# A nanobody against a RelE/ParE family toxin

Let us begin with the surface the binder covers: a helical face with charged and hydrophobic side chains, and the loops and stretches of strand beside it. It belongs to a RelE/ParE family toxin from a type II toxin-antitoxin system of Dyadobacter.

Here is the target: MARINWSEEARQDLDTIFLRLNSESLSYSKKWINDVFSKIELLEKFPNMGRTVPETRLTSIREILVGKYRVIYNVAKNNVIEIMAIRHSLRPLSEF

And here is the starting nanobody: DVQLVESGGGLVQAGGSLRLSCAASGFTFGDYYMYWGRQAPGKGREWVSFINEEGDTTAYASSVKGRFTISRDNAKNTLYLQMNNLKPEDTALYYCAKDDDYGPDSPLFSWGQGTQVTVSS

Modelled complex:
């Protein structure tokens, strides 16, 4: 199973997004945060399940979606997954 | 409503093969990642395999790699798991699962009821 390493930027993104969602809906913020960790658990099993991120042109940089947010990660050496950033989706999900 | 109906389970001797099917309805099947998971008696549920929308990206848990093959037929709204060289430790209730549709009230995964696979030595 891969080891998850969170960057400082990604930790800040997680907190910022959670607080924003929580200000609008406590129930949705809880669902979203639980969904993030559930998808990351799946990522430990299947590191390459995410799609490549076109902006980077690197096959090791990938993303998964949780709600309207992209969780951007790197499949690093030594069976490590680095969670790099969480960004709002710039496009509707149907465009992908 | 989303419905996932697994079939194809049964009793088989070690070394044998089974092909599981998952009939999907209530959503646009070709738009979603699909998964197989399993739960052995007295154990937690574990992920077995996934397949992307088009079927060109797949992955497997290490315990089944090389023996199991996930596939999908988007024209028939059906997910498959071909299981070869079955072992007693593959004995479990096997579930298919539909990925997130990203709605605020939607579950992260939608699960079927499962189909039992029992492998005797």
């Amino acid at each position: 199973m891969a080891r998850i390493n969170w960057s400082e930027e990604a930790r800040q993104d997680l907190d910022t997004i959670f607080l924003r969602l929580n200000s609008e809906s406590l129930s949705y913020s809880k669902k979203w945060i639980n969904d993030v960790f559930s998808k990351i658990e799946l990522l430990e099993k299947f590191p390459n399940m995410g799609r490549t991120v076109p902006e980077t042109r690197l096959t090791s940089i990938r993303e998964i979606l949780v709600g309207k947010y992209r969780v951007i990660y790197n499949v690093a050496k030594n069976n490590v997954i680095e969670i790099m950033a969480i960004r709002h989706s710039l496009r509707p999900l149907s465009e992908f | 409503d989303v419905q996932l109906v697994e079939s194809g389970g049964g009793l088989v001797q070690a070394g044998g093969s089974l092909r599981l099917s998952c009939a999907a309805s209530g959503f646009t099947f070709g738009d979603y990642y699909m998964y197989w998971g399993r739960q052995a008696p007295g154990k937690g549920r574990e992920w077995v395999s996934f397949i992307n929308e088009e079927g060109d990206t797949t992955a497997y848990a290490s315990s089944v790699k090389g023996r199991f093959t996930i596939s999908r037929d988007n024209a028939k709204n059906t997910l498959y798991l071909q299981m070869n060289n079955l072992k007693p430790e593959d004995t479990a209730l096997y579930y298919c699962a539909k990925d997130d549709d990203y709605g605020p009230d939607s579950p992260l995964f939608s699960w079927g009821q499962g189909t039992q696979v029992t492998v005797s030595s």

Every structure here is generated by a model, and every effect on binding is predicted from those structures, not measured. Numbering runs sequentially along each chain, with no antibody scheme.

The target's helix presents Y28, K31, D35, K39 and L42, largely to the nanobody's CDR3. The target loop from F46 to R51 faces mainly CDR1 and CDR2. Each step makes substitutions in the best design so far, which we call the template.

## The hydrophobic patch and its surroundings

We start with Y35R in CDR1, where the tyrosine rests against the target's L42 and M49. Relative to the template, Y35R is predicted to weaken the interaction. No reliable bound pose emerges, but a charged arginine is probably a poor partner for two hydrophobic side chains. The tyrosine stays.

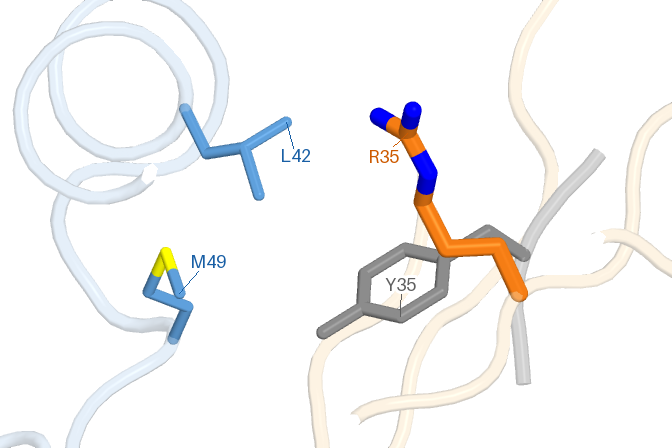
Y35R beside the target's L42 and M49, with the old side chain in gray, the new one in orange and target residues in blue. Each close-up shows one of several predicted models, with close polar atoms joined by dashes; the text goes by what most predictions agree on, which may be fewer bonds.

Next come Y102G and L108P together in CDR3. The tyrosine lies against the target's L65 and G67, and the leucine against its D35 and K39. In silico, the pair should lower affinity. The binder's placement is too uncertain to read contacts from, and this step cannot divide the blame. We keep neither substitution.

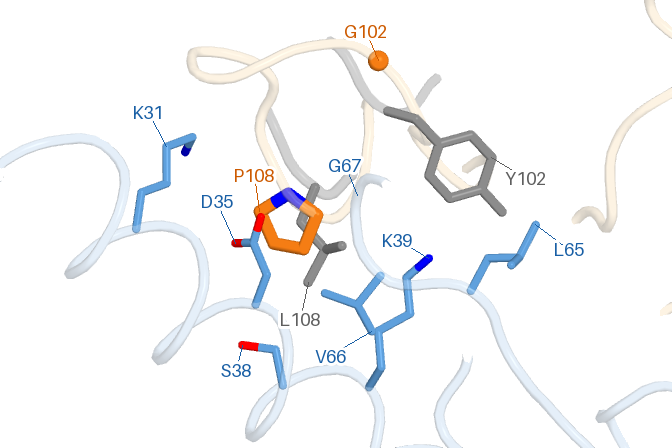
Y102G and L108P, with the target's K31, D35, S38, K39 and L65 to G67.

Over in CDR2, T57N replaces a threonine that has no consistent contact with the target. For this mutant, predicted binding is enhanced. The asparagine makes a hydrogen bond to the backbone of the target's N48, and elsewhere the binder's Y102 adds contact with the target's V66. The amide presumably reaches a backbone that the shorter threonine cannot. N57 joins the template.

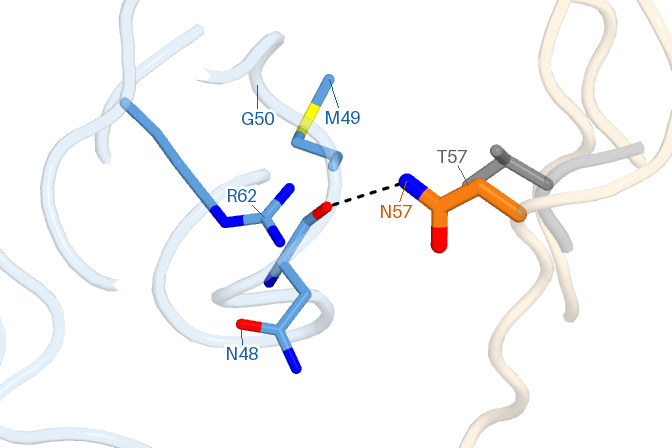
T57N near the target's N48, M49, G50 and R62.

## CDR3 along the helix

Now take L108K with F109M. The leucine lies across the target's D35 and K39, and the phenylalanine meets its L42. What this pair produces, by prediction, is much weaker binding. There is no trustworthy pose to inspect. Trading a leucine and an aromatic ring for flexible chains, one of them charged, may undo the packing on the helix, though either change could be responsible.

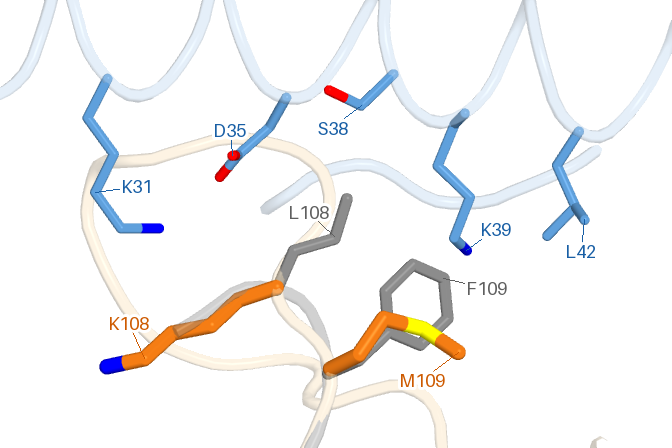
L108K and F109M laid onto the template's pose, with the target's K31, D35, S38, K39 and L42.

L108V changes only the leucine that covers the target's D35 and K39. When it is applied, contact with the target should weaken sharply. Again the model finds no convincing pose. Valine is still hydrophobic, but it is shorter and branches next to the backbone, so in this template reach and shape seem to matter. We keep the leucine.

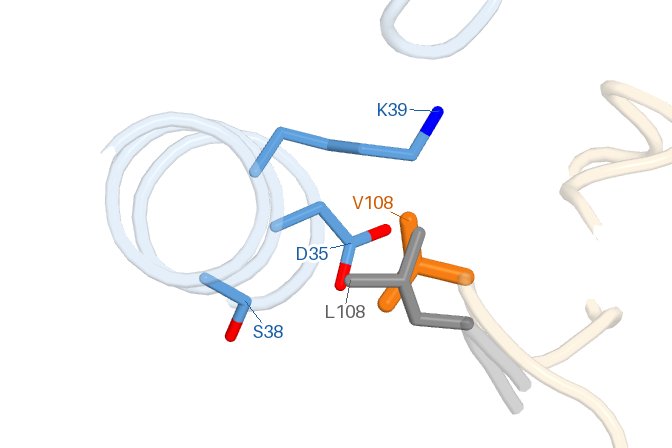
L108V opposite the target's D35, S38 and K39.

P104A removes a proline that sits against the ring of the target's Y28. Relative to the template, the modelled interaction is neither stronger nor weaker. The alanine only grazes the target's Y28 and K31, which suggests that neither the proline's packing nor its rigidity is essential. With nothing gained, P104 remains.

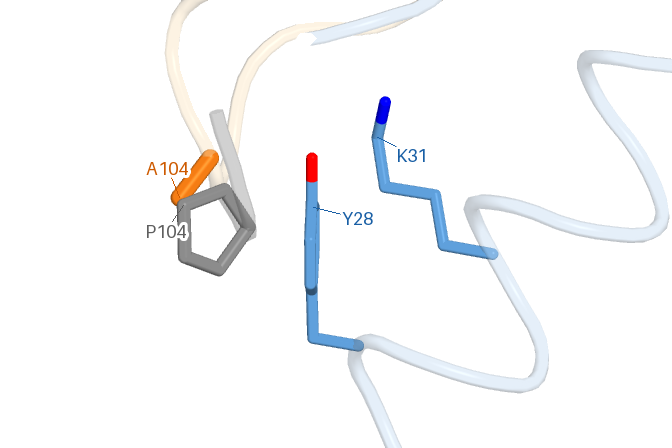
P104A beside the target's Y28 and K31.

The next step pairs Y33F in CDR1 with Y102L. Y33 touches the target's M49 and hydrogen-bonds to its backbone. Y102 lies along the target's L65 to G67, bonds to K39 and, through its own backbone, to Y28. In silico, the pair should leave affinity about where it is. F33 meets the target's M49 and R51, while L102 makes no lasting contact. Perhaps the tyrosine at 102 contributes less than its contacts imply, or perhaps the two changes offset each other. The template stands.

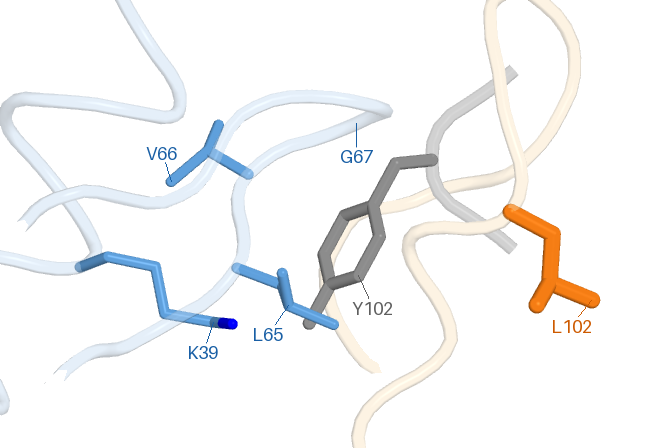
Y102L, with the target's K39, L65, V66 and G67.

Now Y102G comes alone, removing the side chain that reaches the target's K39 and L65 to G67. The mutant shows enhanced binding in the computation. Glycine keeps the backbone hydrogen bond to the target's Y28, and its neighbour D101 now forms a backbone-to-backbone bond with the target's G67. Losing the side chain probably gives the loop room and flexibility that leucine does not. G102 enters the template, and suspicion for the earlier Y102G and L108P result shifts toward the proline.

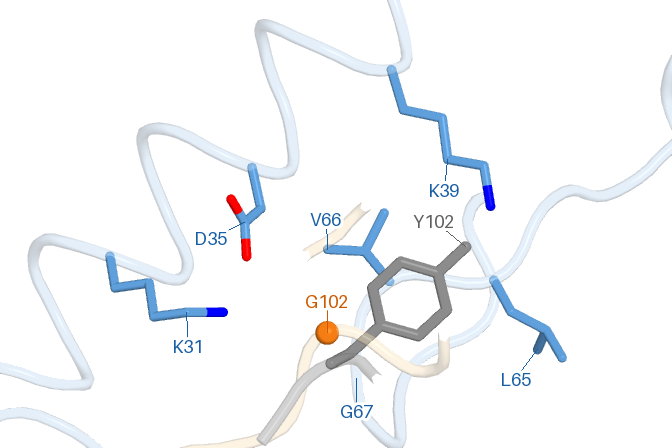
Y102G, with the target's K31, D35, K39 and L65 to G67.

One position along, G103Y replaces a glycine whose backbone hydrogen-bonds to the target's K31. What it is expected to produce is far weaker binding. No dependable pose is found, so we can only infer that this turn lacks room for a ring, or needs backbone angles that suit glycine. G103 stays.

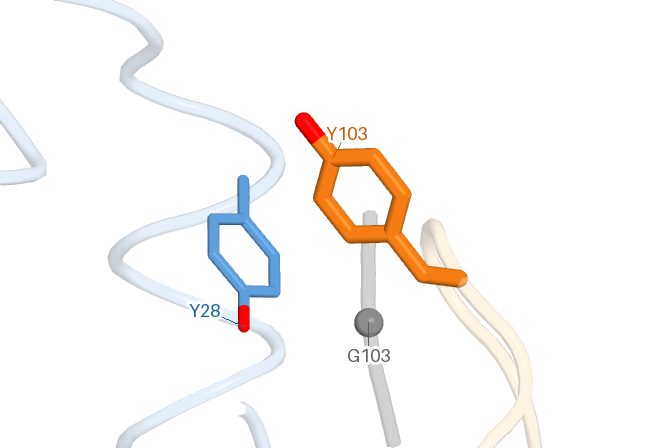
G103Y laid onto the template's pose, next to the target's Y28.

G102E with G103S changes both glycines, whose backbones bond to the target's Y28 and K31 respectively. With these substitutions applied, the model predicts that contact weakens. E102 finds no steady partner, and S103 just brushes K31. The binder's D101 gains a salt bridge to the target's K39 but loses its backbone bond to G67. Added side chains seem to reshape the turn, although we cannot say which matters more. Both glycines are kept.

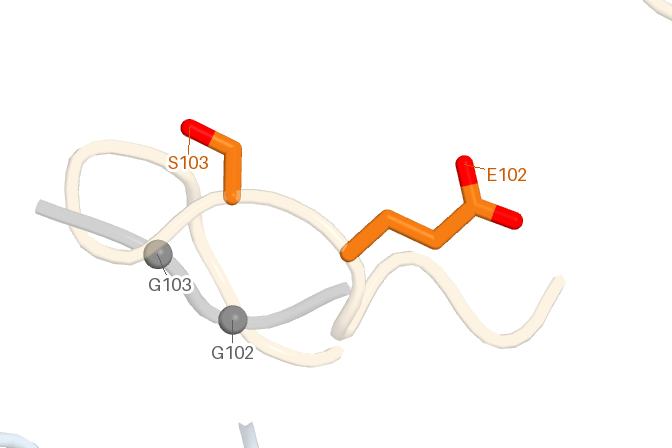
G102E and G103S, with the old binder laid onto the new pose and no target residue close enough to draw.

Consider D31E in CDR1 together with F109Q. The aspartate hardly reaches the target's R51, while the phenylalanine rests on its L42. Relative to the template, the pair makes the computed interaction much weaker. The pose is unresolved. A polar amide in place of a ring on a hydrophobic patch is the likelier cause, but the step does not isolate it. Neither substitution is carried forward.

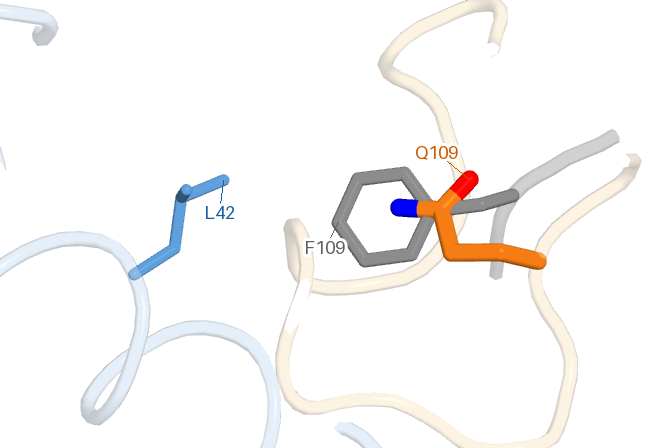
F109Q laid onto the template's pose, beside the target's L42.

Then we have L108P by itself, at the leucine lying over the target's D35 and K39. In silico, it should lower affinity greatly. Proline only skims the target's D35, S38 and K39, and the bond from the binder's D101 to G67 disappears. The binder's D100 gains a salt bridge with the target's K31 but also sits near the like charge of D35. The cost may therefore come from a rearranged loop as well as lost packing. L108 remains.

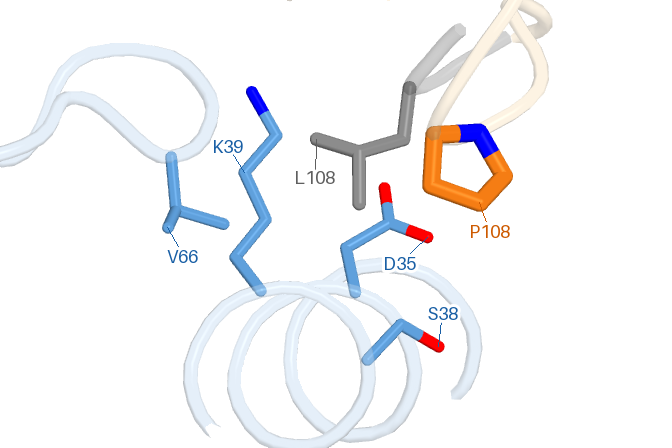
L108P, with the target's D35, S38, K39 and V66.

## Across the helix and the flanking loops

The following step combines Y35F and D100G. The tyrosine contacts the target's L42 and M49, and the aspartate has no stable partner. In this double mutant, predicted binding is enhanced. F35 settles against the target's L42 and F46, and G100 lightly touches its K39. A ring without a hydroxyl may suit the hydrophobic patch, and glycine removes a negative charge that can stray near the target's D35. We cannot apportion the credit, and both go into the template.

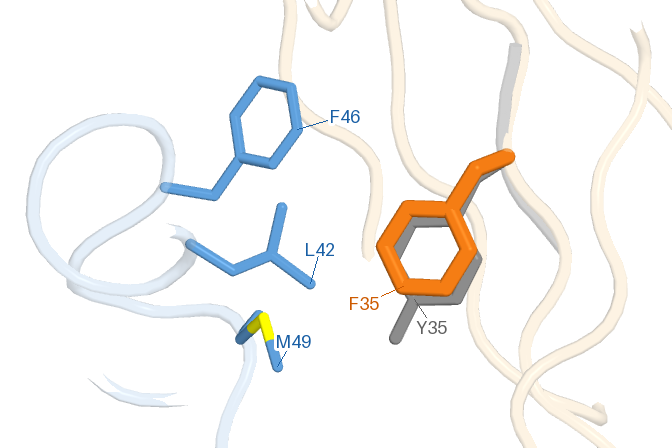
Y35F among the target's L42, F46 and M49.

D101N alters the residue whose backbone pairs with that of the target's G67. What it produces in the model is essentially unaltered binding. That bond survives, as we might expect when the side chain takes no part in it. Elsewhere the binder's F35 picks up the target's M49 and G100 bonds to its K39, while G102 loses its bond to Y28. The template keeps D101.

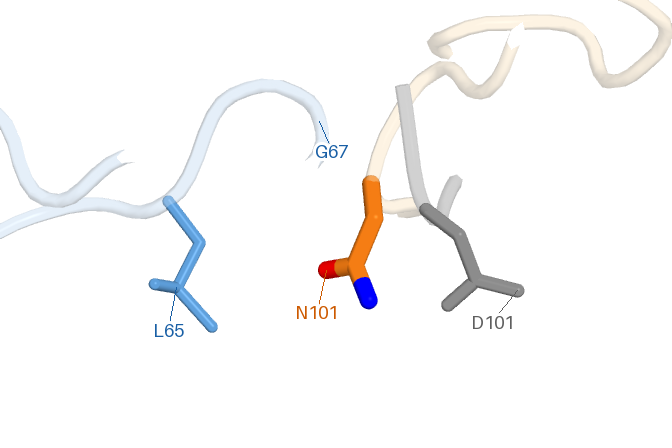
D101N near the target's L65 and G67.

Now Y33F comes with N57D. Both old residues hydrogen-bond to the target's backbone, Y33 at M49 and N57 at N48. When the pair is applied, predicted binding weakens considerably. Yet F33 lies against the target's M49, G50 and R51, and D57 touches and bonds to its N48 and forms a salt bridge with R62. The binder's W47 and T58 gain contacts too. These contacts do not explain the result. Y33F was tolerated in an earlier pair, which hints at a cost for the new charge at 57 without proving it. We keep neither.

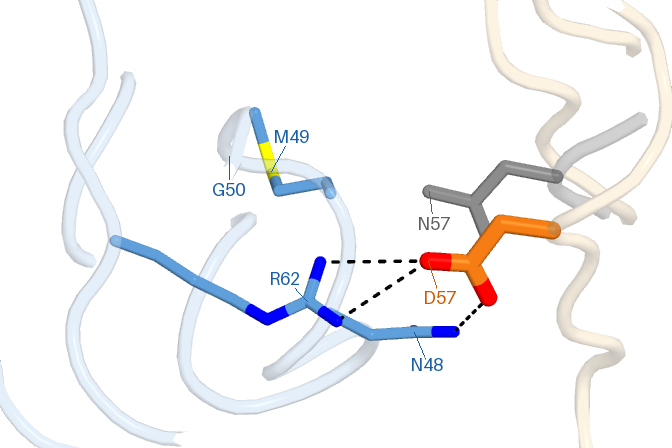
N57D, with the target's N48, M49, G50 and R62.

We return to L108P, in a template that now carries F35 and G100, with the leucine still over the target's D35 and K39. Relative to this template, the predicted interaction is about equally strong. Proline again makes only glancing contact with the helix, but G100 gains a backbone bond to the target's K39, and the bond to G67 is not lost. Plausibly, glycine at 100 lets the loop absorb the proline, though position 35 differs too. The leucine is retained.

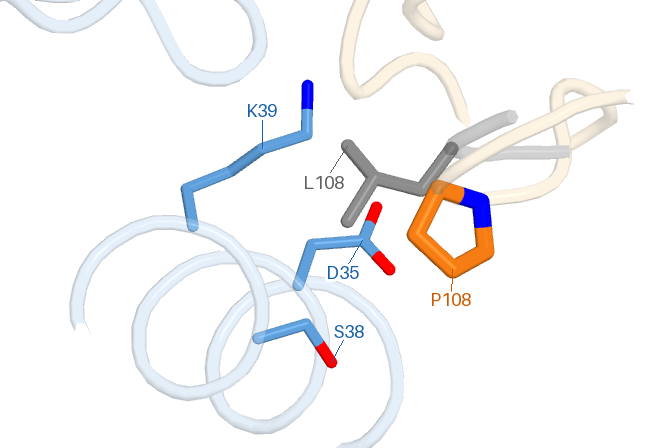
L108P opposite the target's D35, S38 and K39.

F35Y with G102Y restores two starting tyrosines. F35 contacts the target's L42 and F46, and the backbone of G102 bonds to its Y28. In silico, the pair should reduce affinity. Y35 returns to the target's L42 and M49. Y102 bonds to its K39 and the backbone of L65 and rests on V66 and G67, but the binder's D101 loses its bond to G67. This fits the idea that a ring at 102 obstructs the backbone pairing, although Y35 may contribute. The template is unchanged.

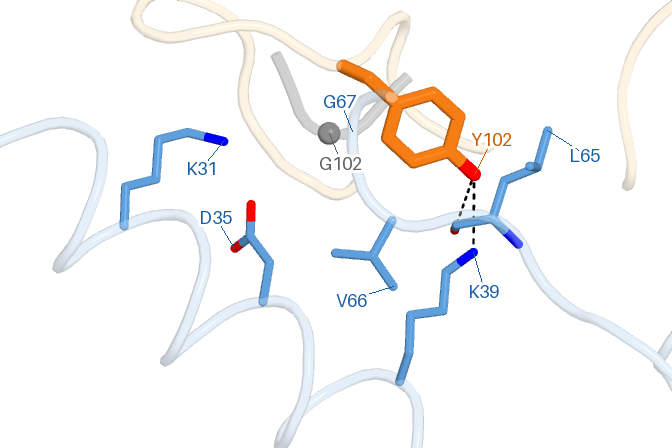
G102Y, with the target's K31, D35, K39 and L65 to G67.

## The whole interface

The best design of the series carries Y35F, T57N, D100G and Y102G. It is predicted to bind far better than the start, and its interface is modelled with confidence.

Here is its sequence: DVQLVESGGGLVQAGGSLRLSCAASGFTFGDYYMFWGRQAPGKGREWVSFINEEGDNTAYASSVKGRFTISRDNAKNTLYLQMNNLKPEDTALYYCAKDGDGGPDSPLFSWGQGTQVTVSS

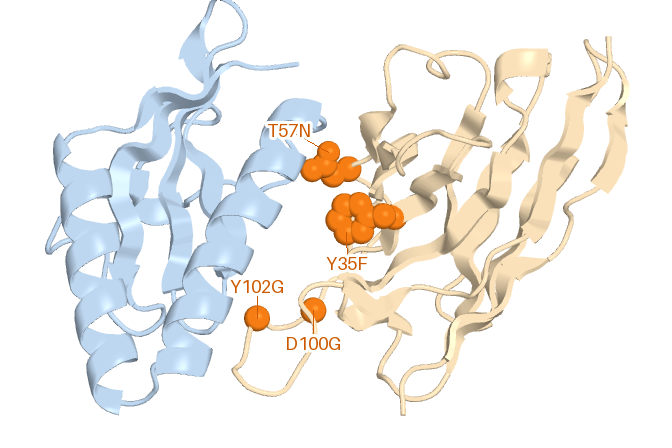
The whole final complex, with the target in pale blue, the binder in pale orange and the side chains that differ from the start as orange spheres.

So what does this target want? The predictions favor aromatic side chains over its L42, F46 and M49, supplied by the binder's F35, W47, F50 and F109, with leucine at 108 lying across the helix. Around that core they favor neutral hydrogen-bonding residues, N57 and perhaps Y33, that reach the target's backbone. The binder's E53 and D99 form salt bridges with the target's R51 and K39, though no step tests them, nor W47 or F50.

In CDR3 the predictions favor glycine at 102 and 103, and possibly at 100, so that the loop's backbone can bond to the target's Y28, K31 and G67. Positions 101 and 104 tolerate the modest changes tried. The things to avoid are arginine at 35, bulk in the glycine turn and valine at 108, and, on the evidence of paired substitutions only, a charge at 57 or 108 or loss of the ring at 109. Proline at 108 is tolerated only in the template with F35 and G100, so judge each substitution together with the residues around it.